# A nanobody on the helical face of the ParE toxin

The surface covered in this study was a largely helical face of ParE, the toxin of the type II toxin-antitoxin system parDE from Cyclonatronum. The binder was a 112-residue nanobody, numbered sequentially rather than by an antibody scheme. All structures and binding changes were computed, and none was measured in the laboratory.

Target sequence: MRVTFQPAAQKEMFESVAYYEQKDHGLGSKFLYEIDSTLSLISAYPESGTLLNAYARRVLLKGFPFGVVYRIYNNQIVILAIMHLRRKPNYWVKRS

Starting nanobody: EVQLVESGGGLVQAGGSLRLSCVASGITISSPWTAWYRQPPGNERDWVATIGKFVISYADSVKGRFTVSRDNAKNTLYLQMNSLEPEDTATYYCWDLRRRIWGQGTLVTVSS

In silico complex, binder last:
């Protein structure tokens, strides 16, 4: 199933990669690896994520305090947020 | 034997362009395991770009100027570097995270 990013989610991902690379060389690449692995899981099993509301689901990232928030729309997976788990729970809900 | 070999480095004037190549042998270059790093003279290696299955990400310092791509038929990772600045002077390395293998590097020198 095709995966697309909302612009705000893509921005969150890039900011987090830069943050982790600043902390330790290669940590940003490891973060991207876990993102890609999680997206592969979601792409293969779109309904495996925990429902957050009527339309959005979440899968937790291995080894990082983040969740991938997504919805299924028009036979595509739309990434709504790459969410740090300590942020406000619903800050992303206006993203479509 | 597993190897990563970078090429395409050289001397270029500021504002110029270069295209670097990283050819893998003994392994298949696959996402998200392949990235570009660079080591400026007298400094540590810095991350430049990673190309994954679903995403591509760049360091802020190169965003908009550098483009990473992959040619699976040639088992090759590319780094297109445009609008080069003297601060881009470094030895550029290809990295395979899963196998923990670095290439030998290719030197890029950007003159003002």
């Amino acid at each position: 199933m095709r995966v697309t990013f909302q612009p705000a989610a893509q921005k969150e991902m890039f900011e987090s990669v830069a943050y982790y690379e600043q902390k330790d060389h290669g940590l940003g690449s490891k973060f991207l690896y876990e993102i890609d692995s999680t997206l592969s899981l979601i792409s293969a099993y779109p309904e495996s994520g925990t429902l957050l509301n009527a339309y959005a689901r979440r899968v937790l990232l291995k080894g990082f305090p983040f969740g991938v928030v997504y919805r299924i729309y028009n036979n595509q997976i739309v990434i709504l947020a790459i969410m740090h788990l300590r942020r406000k729970p619903n800050y992303w809900v206006k993203r479509s | 034997e597993v190897q990563l070999v970078e090429s395409g480095g050289g001397l270029v004037q500021a504002g110029g362009s270069l295209r670097l190549s990283c050819v893998a042998s003994g392994i298949t270059i696959s996402s998200p395991w392949t990235a570009w790093y660079r080591q400026p003279p007298g400094n540590e290696r810095d991350w430049v770009a990673t190309i994954g299955k679903f995403v591509i990400s760049y360091a802020d310092s190169v965003k908009g100027r550098f483009t990473v791509s992959r040619d699976n038929a040639k088992n090759t990772l590319y780094l297109q570097m445009n609008s080069l600045e003297p601060e881009d002077t470094a030895t550029y390395y290809c990295w395979d995270l899963r196998r923990r293998i670095w290439g030998q590097g290719t030197l890029v020198t950007v003159s003002s």

The nanobody's CDR1 initially met target Tyr33 and Asp36, while CDR2 reached a hydrophobic patch including target Val3, Phe5, Met13, Phe14, Leu32 and Leu39. The framework touched target Val17, Glu21, His25 and Ser29. Each candidate carried swaps in the nanobody and was compared with the parent sequence, the best design up to that point.

## 1. S31A, G52Q, F54H and V55A

Binder Ser31 (CDR1) and Gly52 (CDR2) grazed target Asp36. Also in CDR2, Phe54 rested on target Val3, Asp36, Leu39 and Ser40, and Val55 on target Phe5 and Met13. Swapped into the parent sequence, these changes severely impaired predicted binding. No reliable pose emerged. Lost hydrophobic packing was a plausible cause, though no swap was isolated.

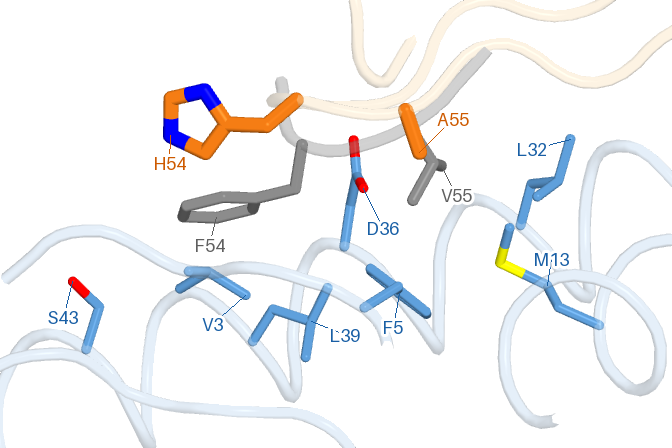
F54H and V55A, laid onto the earlier pose near target Val3, Phe5, Met13 and Leu39, with old side chains gray, new ones orange and target residues blue. Throughout, dashed lines are the polar contacts of just the one model drawn; the discussion ignores those that don't recur across predictions.

## 2. W33F and L97Y

Binder Trp33 (CDR1) lay against target Tyr33, and Leu97 (CDR3) brushed target Ser29 and Lys30. In essence, the pair pushed predicted binding upward, and both swaps were kept. Binder Phe33 contacted target Leu32, Tyr33 and Asp36. Binder Tyr97 covered target Ser29, Lys30 and Tyr33, hydrogen-bonding to Ser29 and the Lys30 backbone. Either ring may have improved the fit against the helix.

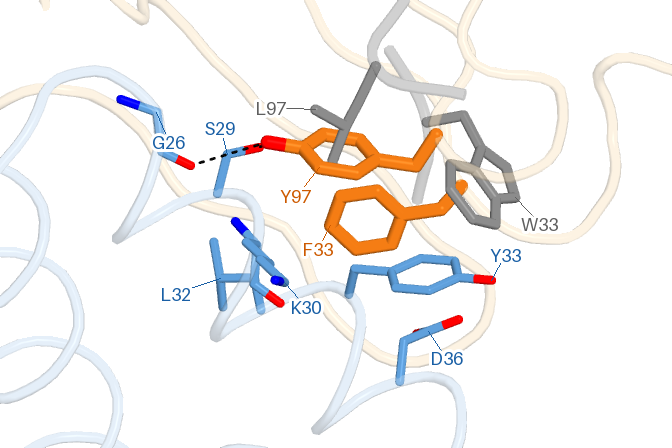
L97Y and W33F beside target Ser29, Lys30, Leu32, Tyr33 and Asp36.

## 3. F33R, F54N, S57T and Y97A

Binder Phe33 and Tyr97 held the contacts just gained, Phe54 sat by target Val3 and Leu39, and Ser57 (CDR2) leaned on target Phe14 and Leu32. The model suggested that these swaps left affinity far lower than before. The complex could not be placed with confidence, perhaps because three aromatic rings disappeared together.

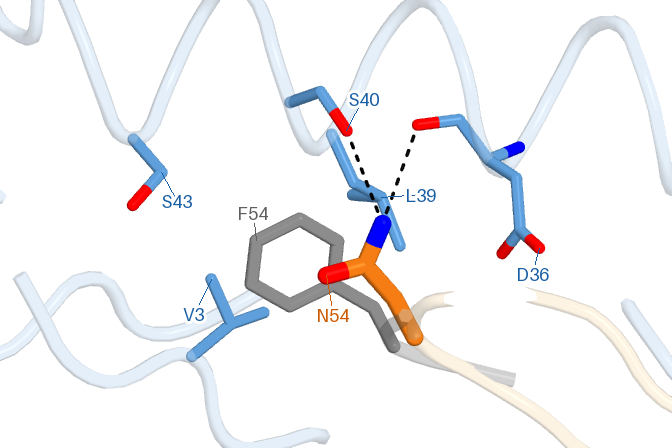
F54N with target Val3, Asp36, Leu39 and Ser40.

## 4. P32I, F33P, T50L and R98Y

Binder Pro32 (CDR1) now only skimmed target Asp36, and Phe33 contacted target Leu32, Tyr33 and Asp36. Binder Thr50 (CDR2) hydrogen-bonded to target Ser29 and touched Leu32, while Arg98 (CDR3) grazed target Tyr33. With these swaps included, the binder was predicted to underperform the parent sequence. Its Ile32 had no steady partner, Tyr98 remained peripheral, and Pro33 missed target Leu32. Binder Leu50 packed more widely but lacked the hydroxyl that had bonded to target Ser29, one possible cost among several.

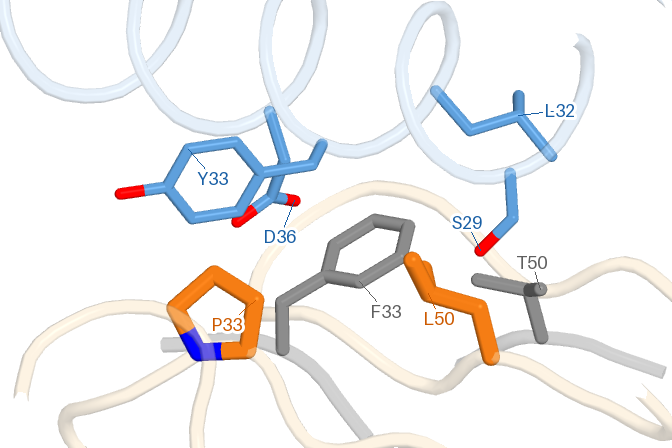
F33P and T50L facing target Ser29, Leu32, Tyr33 and Asp36.

## 5. F54W and R98H

Binder Phe54 lay on target Val3, Asp36, Leu39 and Ser40, and Arg98 brushed target Tyr33. Given these swaps, the candidate was expected to roughly equal the parent sequence, which stayed in place. Binder Trp54 retained most of the packing, reached target Ser43 and hydrogen-bonded to Ser40, while His98 remained marginal. The site apparently had room for a larger aromatic ring.

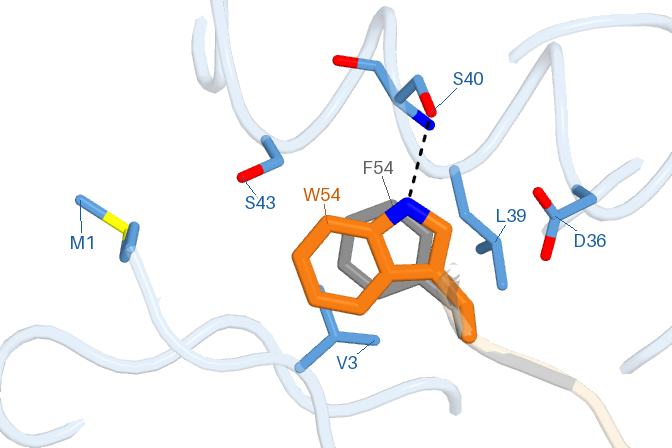
F54W among target Val3, Asp36, Leu39, Ser40 and Ser43.

## 6. S57G

Binder Ser57 pressed against target Phe14 and Leu32. I would call S57G a winner by a wide margin for predicted binding, and it was carried forward. Gly57 made only glancing contact with the same residues, so added packing there was not the explanation. Removing the side chain may have relieved crowding, or allowed a backbone conformation that suited CDR2.

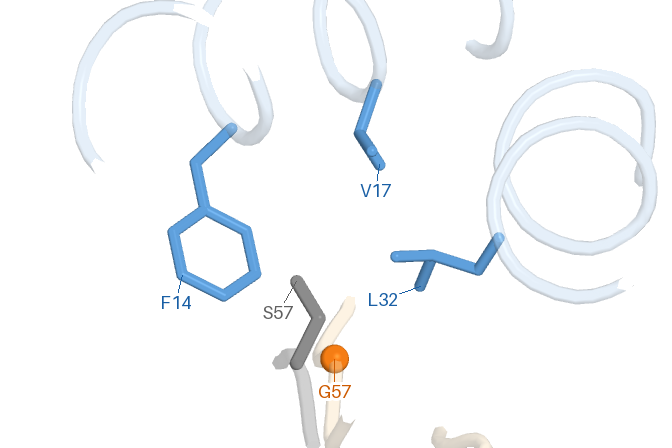
S57G near target Phe14, Val17 and Leu32.

## 7. G52S and V55I

Binder Gly52 grazed target Asp36. Binder Val55 packed against target Phe5, Met13, Leu32 and Asp36, with a backbone hydrogen bond to the last. Introduced into the parent sequence, the swaps sharply weakened modelled binding. Binder Ser52 gained a hydrogen bond to target Asp36, but Ile55 lost the backbone bond and traded target Phe5 for Ile35. Framework contacts also shifted, suggesting that extra bulk at one or both positions disturbed a close fit.

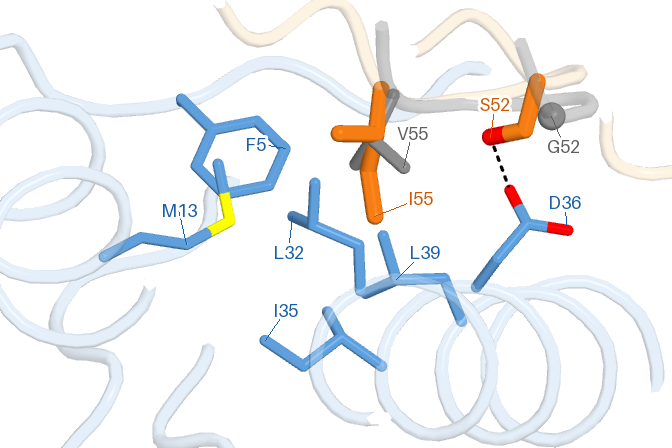
V55I and G52S with target Phe5, Met13, Leu32, Ile35 and Asp36.

## 8. K53S

Binder Lys53 (CDR2) hydrogen-bonded through its backbone to target Asp36. Essentially, K53S moved predicted binding neither way, and it was not adopted here. Ser53 made the same bond, consistent with an interaction that needed no particular side chain.

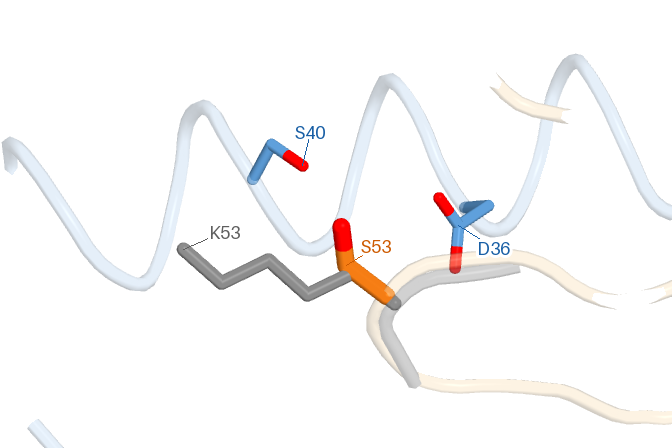
K53S beside target Asp36 and Ser40.

## 9. P32K and F54L

Binder Pro32 skimmed target Asp36, while Phe54 covered target Val3, Asp36, Leu39 and Ser40. The model indicated that these swaps left affinity far below that of the parent sequence. Binder Lys32 found no lasting partner. Leu54 kept the backbone bond to target Asp36 but packed only on Leu39. Leucine may have been too small to replace the ring, although the lysine could have contributed.

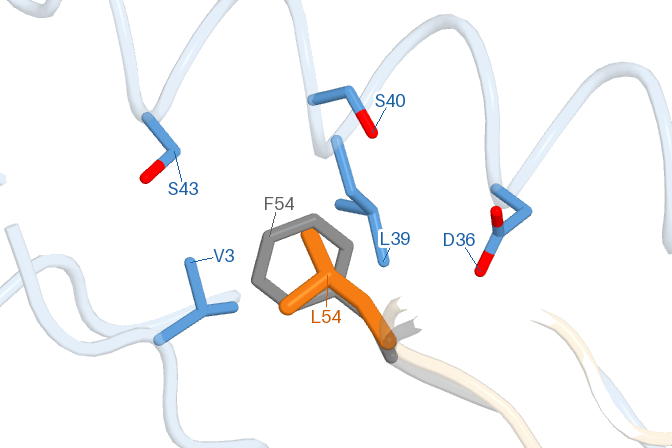
F54L with target Val3, Asp36, Leu39 and Ser40.

## 10. Y97G

Binder Tyr97 lay across target Ser29, Lys30 and Tyr33. As long as Y97G was included, the binder was predicted to trail the parent sequence. Gly97 made no steady contact, and framework Tyr37 lost touch with target Gly26. This position evidently benefited from a side chain able to reach the helix.

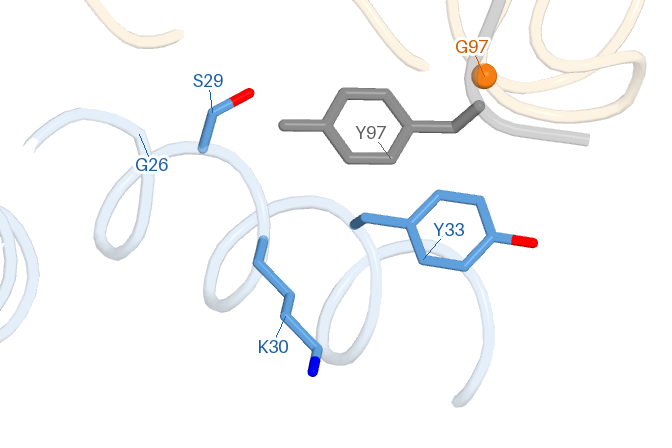
Y97G opposite target Gly26, Ser29, Lys30 and Tyr33.

## 11. F33W, F54I, I56P and Y97D

Binder Phe33 and Tyr97 flanked target Tyr33, Phe54 rested by target Val3 and Leu39, and Ile56 (CDR2) brushed target Phe14. Given these swaps, the candidate was expected to fall far short of the parent sequence. No dependable pose was found. Losing the ring at binder position 54 or bending CDR2 with proline could have been responsible, among other causes.

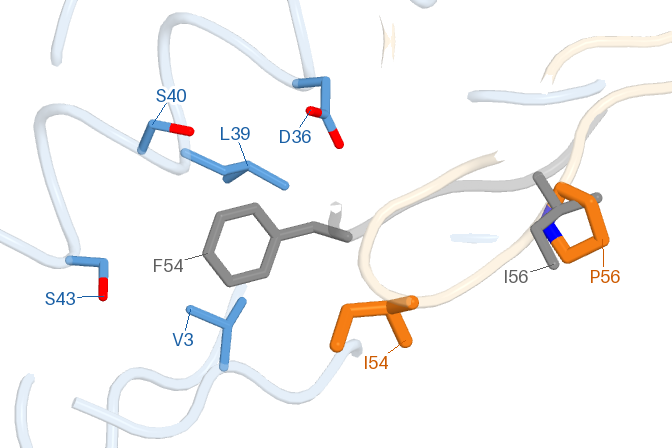
F54I and I56P, laid onto the earlier pose near target Val3, Asp36 and Leu39.

## 12. P32A

Binder Pro32 made only a faint contact with target Asp36. I would count P32A a gain for predicted binding, and it entered the parent sequence. Ala32 had no steady target contact, and binder Tyr97 stopped packing on target Lys30. The contacts did not explain the result, though removing proline may have let CDR1 relax.

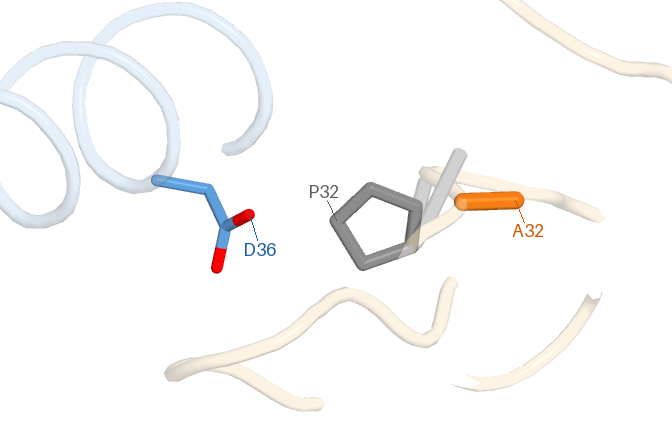
P32A near target Asp36.

## 13. G57A

Binder Gly57 lightly touched target Phe14 and Leu32. Swapped into the parent sequence, G57A impaired predicted binding. Ala57 packed on both residues, but binder Asp46 lost its hydrogen bond to target His25, and Trp47 lost its hold on target Ser29. Despite new contacts elsewhere, even a methyl group seemed to unsettle the fit, in keeping with the serine comparison.

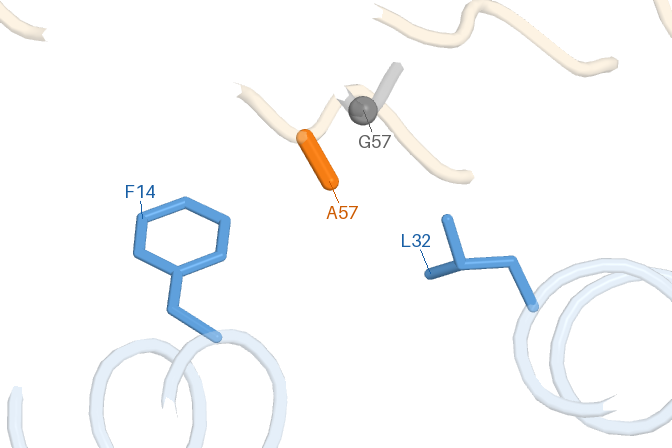
G57A against target Phe14 and Leu32.

## 14. G52H, F54W, G57I and Y97E

Binder Gly52 grazed target Asp36, and Gly57 grazed target Phe14 and Leu32. Binder Phe54 spanned target Val3, Asp36, Leu39, Ser40 and Ser43, while Tyr97 met target Ser29 and Tyr33. Together, the swaps drove predicted binding steeply downward. The pose shifted, carrying binder Trp54 to target Phe5, Met13 and Phe14 and leaving Glu97 scarcely engaged. Binder His52 and Ile57 made new contacts, but their bulk in place of glycine probably displaced the nanobody.

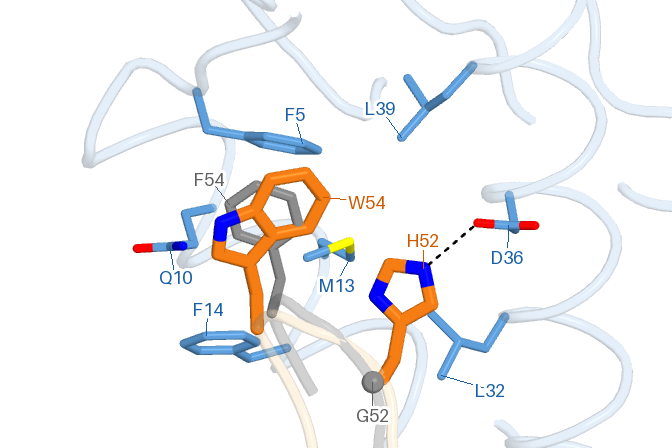
F54W and G52H, with the old binder laid onto the new pose, near target Phe5, Met13, Phe14 and Asp36.

## 15. R98P

Binder Arg98 brushed target Tyr33. The model suggested that R98P left affinity lower than before. Pro98 packed on that tyrosine, and binder Thr50 and Tyr97 gained contacts with target Leu32 and Lys30, respectively. These additions did not account for the decline.

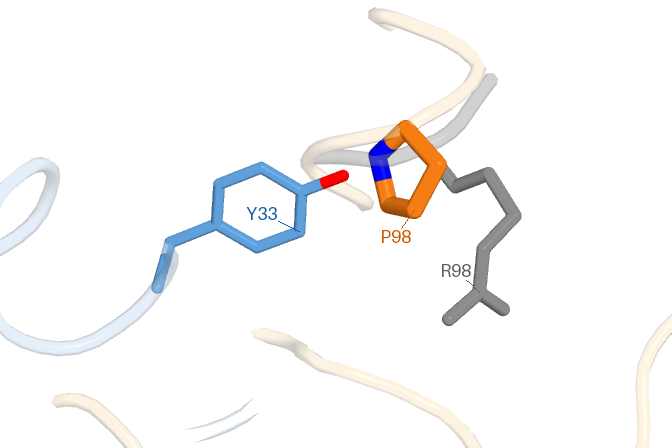
R98P beside target Tyr33.

## 16. K53S and R98P

Binder Lys53 bonded through its backbone to target Asp36, and Arg98 skimmed target Tyr33. With both swaps included, the binder was predicted to underperform the parent sequence. Ser53 preserved the bond and Pro98 packed on the tyrosine, while binder Tyr97 gained target Lys30 but lost its hydrogen bond to Ser29. The single swaps pointed to proline as the likelier cause.

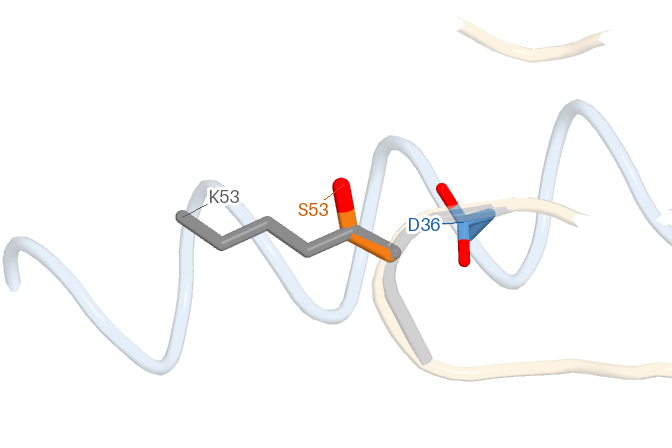
K53S next to target Asp36.

## 17. K53S, Y97E, R98P and R100K

Binder Lys53 and Arg98 had the same contacts as before. Binder Tyr97 packed on target Ser29 and Tyr33 and hydrogen-bonded to Ser29, whereas Arg100 (CDR3) had no steady partner. Given these swaps, the candidate was expected to surpass the parent sequence, and all four were kept. Binder Glu97 and Pro98 both packed on target Tyr33, framework Glu44 reached target His25, and Lys100 stayed unengaged. Comparison with candidate 16 credited Y97E, R100K or both in this setting. Glutamate might have suited nearby target Lys30, but no salt bridge appeared.

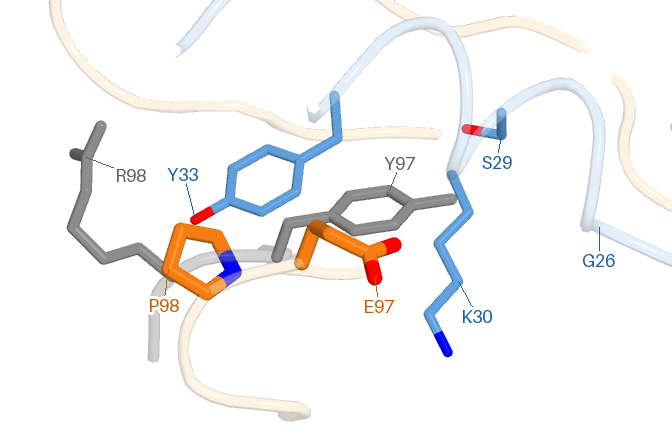
Y97E and R98P near target Ser29, Lys30 and Tyr33.

## 18. A35N

Binder Ala35 (CDR1) lightly touched target Ser29. I would call A35N a loser for predicted binding, and it was dropped. Asn35 was itself no better engaged, but the hydrogen bonds to target Ser29 passed from binder Trp47 and Thr50 to Tyr37 and Glu97. The larger, polar side chain seemingly disturbed a more favorable arrangement.

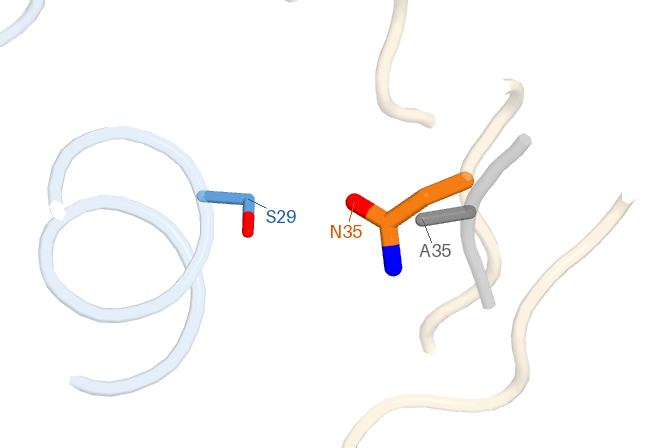
A35N beside target Ser29.

## What the target wanted from a binder

Candidate 17 was the best design overall, carrying P32A, W33F, K53S, S57G, Y97E, R98P and R100K. Its interface was modelled with confidence, and its predicted binding far exceeded that of the starting nanobody.

Final nanobody: EVQLVESGGGLVQAGGSLRLSCVASGITISSAFTAWYRQPPGNERDWVATIGSFVIGYADSVKGRFTVSRDNAKNTLYLQMNSLEPEDTATYYCWDEPRKIWGQGTLVTVSS

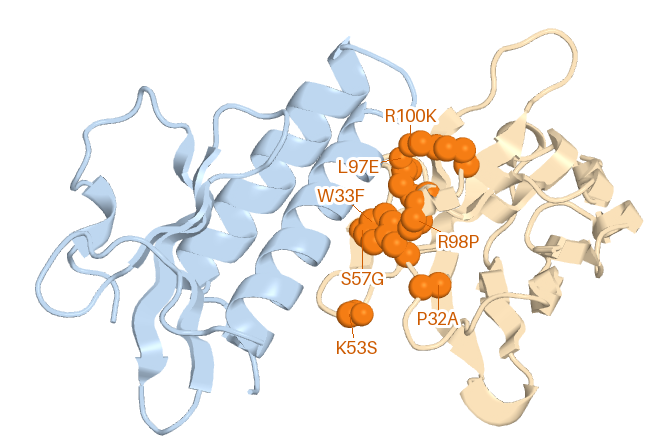
The whole final complex, with the target pale blue, the binder pale orange and side chains that differ from the start shown as orange spheres.

In CDR2, the predictions favored an aromatic ring at position 54 against target Val3 and Leu39, and a compact Val55 against target Met13 and Leu32. Binder residues 53 to 55 held target Asp36 through backbone hydrogen bonds, and position 53 accepted either lysine or serine. Glycine at binder position 57 had the clearest support from single swaps.

Along the helix, the predictions favored binder Phe33 against target Leu32, Tyr33 and Asp36, with alanine rather than proline before it. Binder Trp47 and Thr50 supplied hydrogen bonds to target Ser29, while the framework also covered target Val17, Glu21 and His25. Binder position 97 needed enough length to reach target Tyr33, with Glu97 and Pro98 favored only as part of the final combination.

The predictions argued against a side chain at binder position 57, asparagine at 35 and glycine at 97. Bulk at 52 and nonaromatic residues at 54 also looked unfavorable, although they were tried only alongside other swaps. On this surface, a close fit appeared to matter more than added contacts.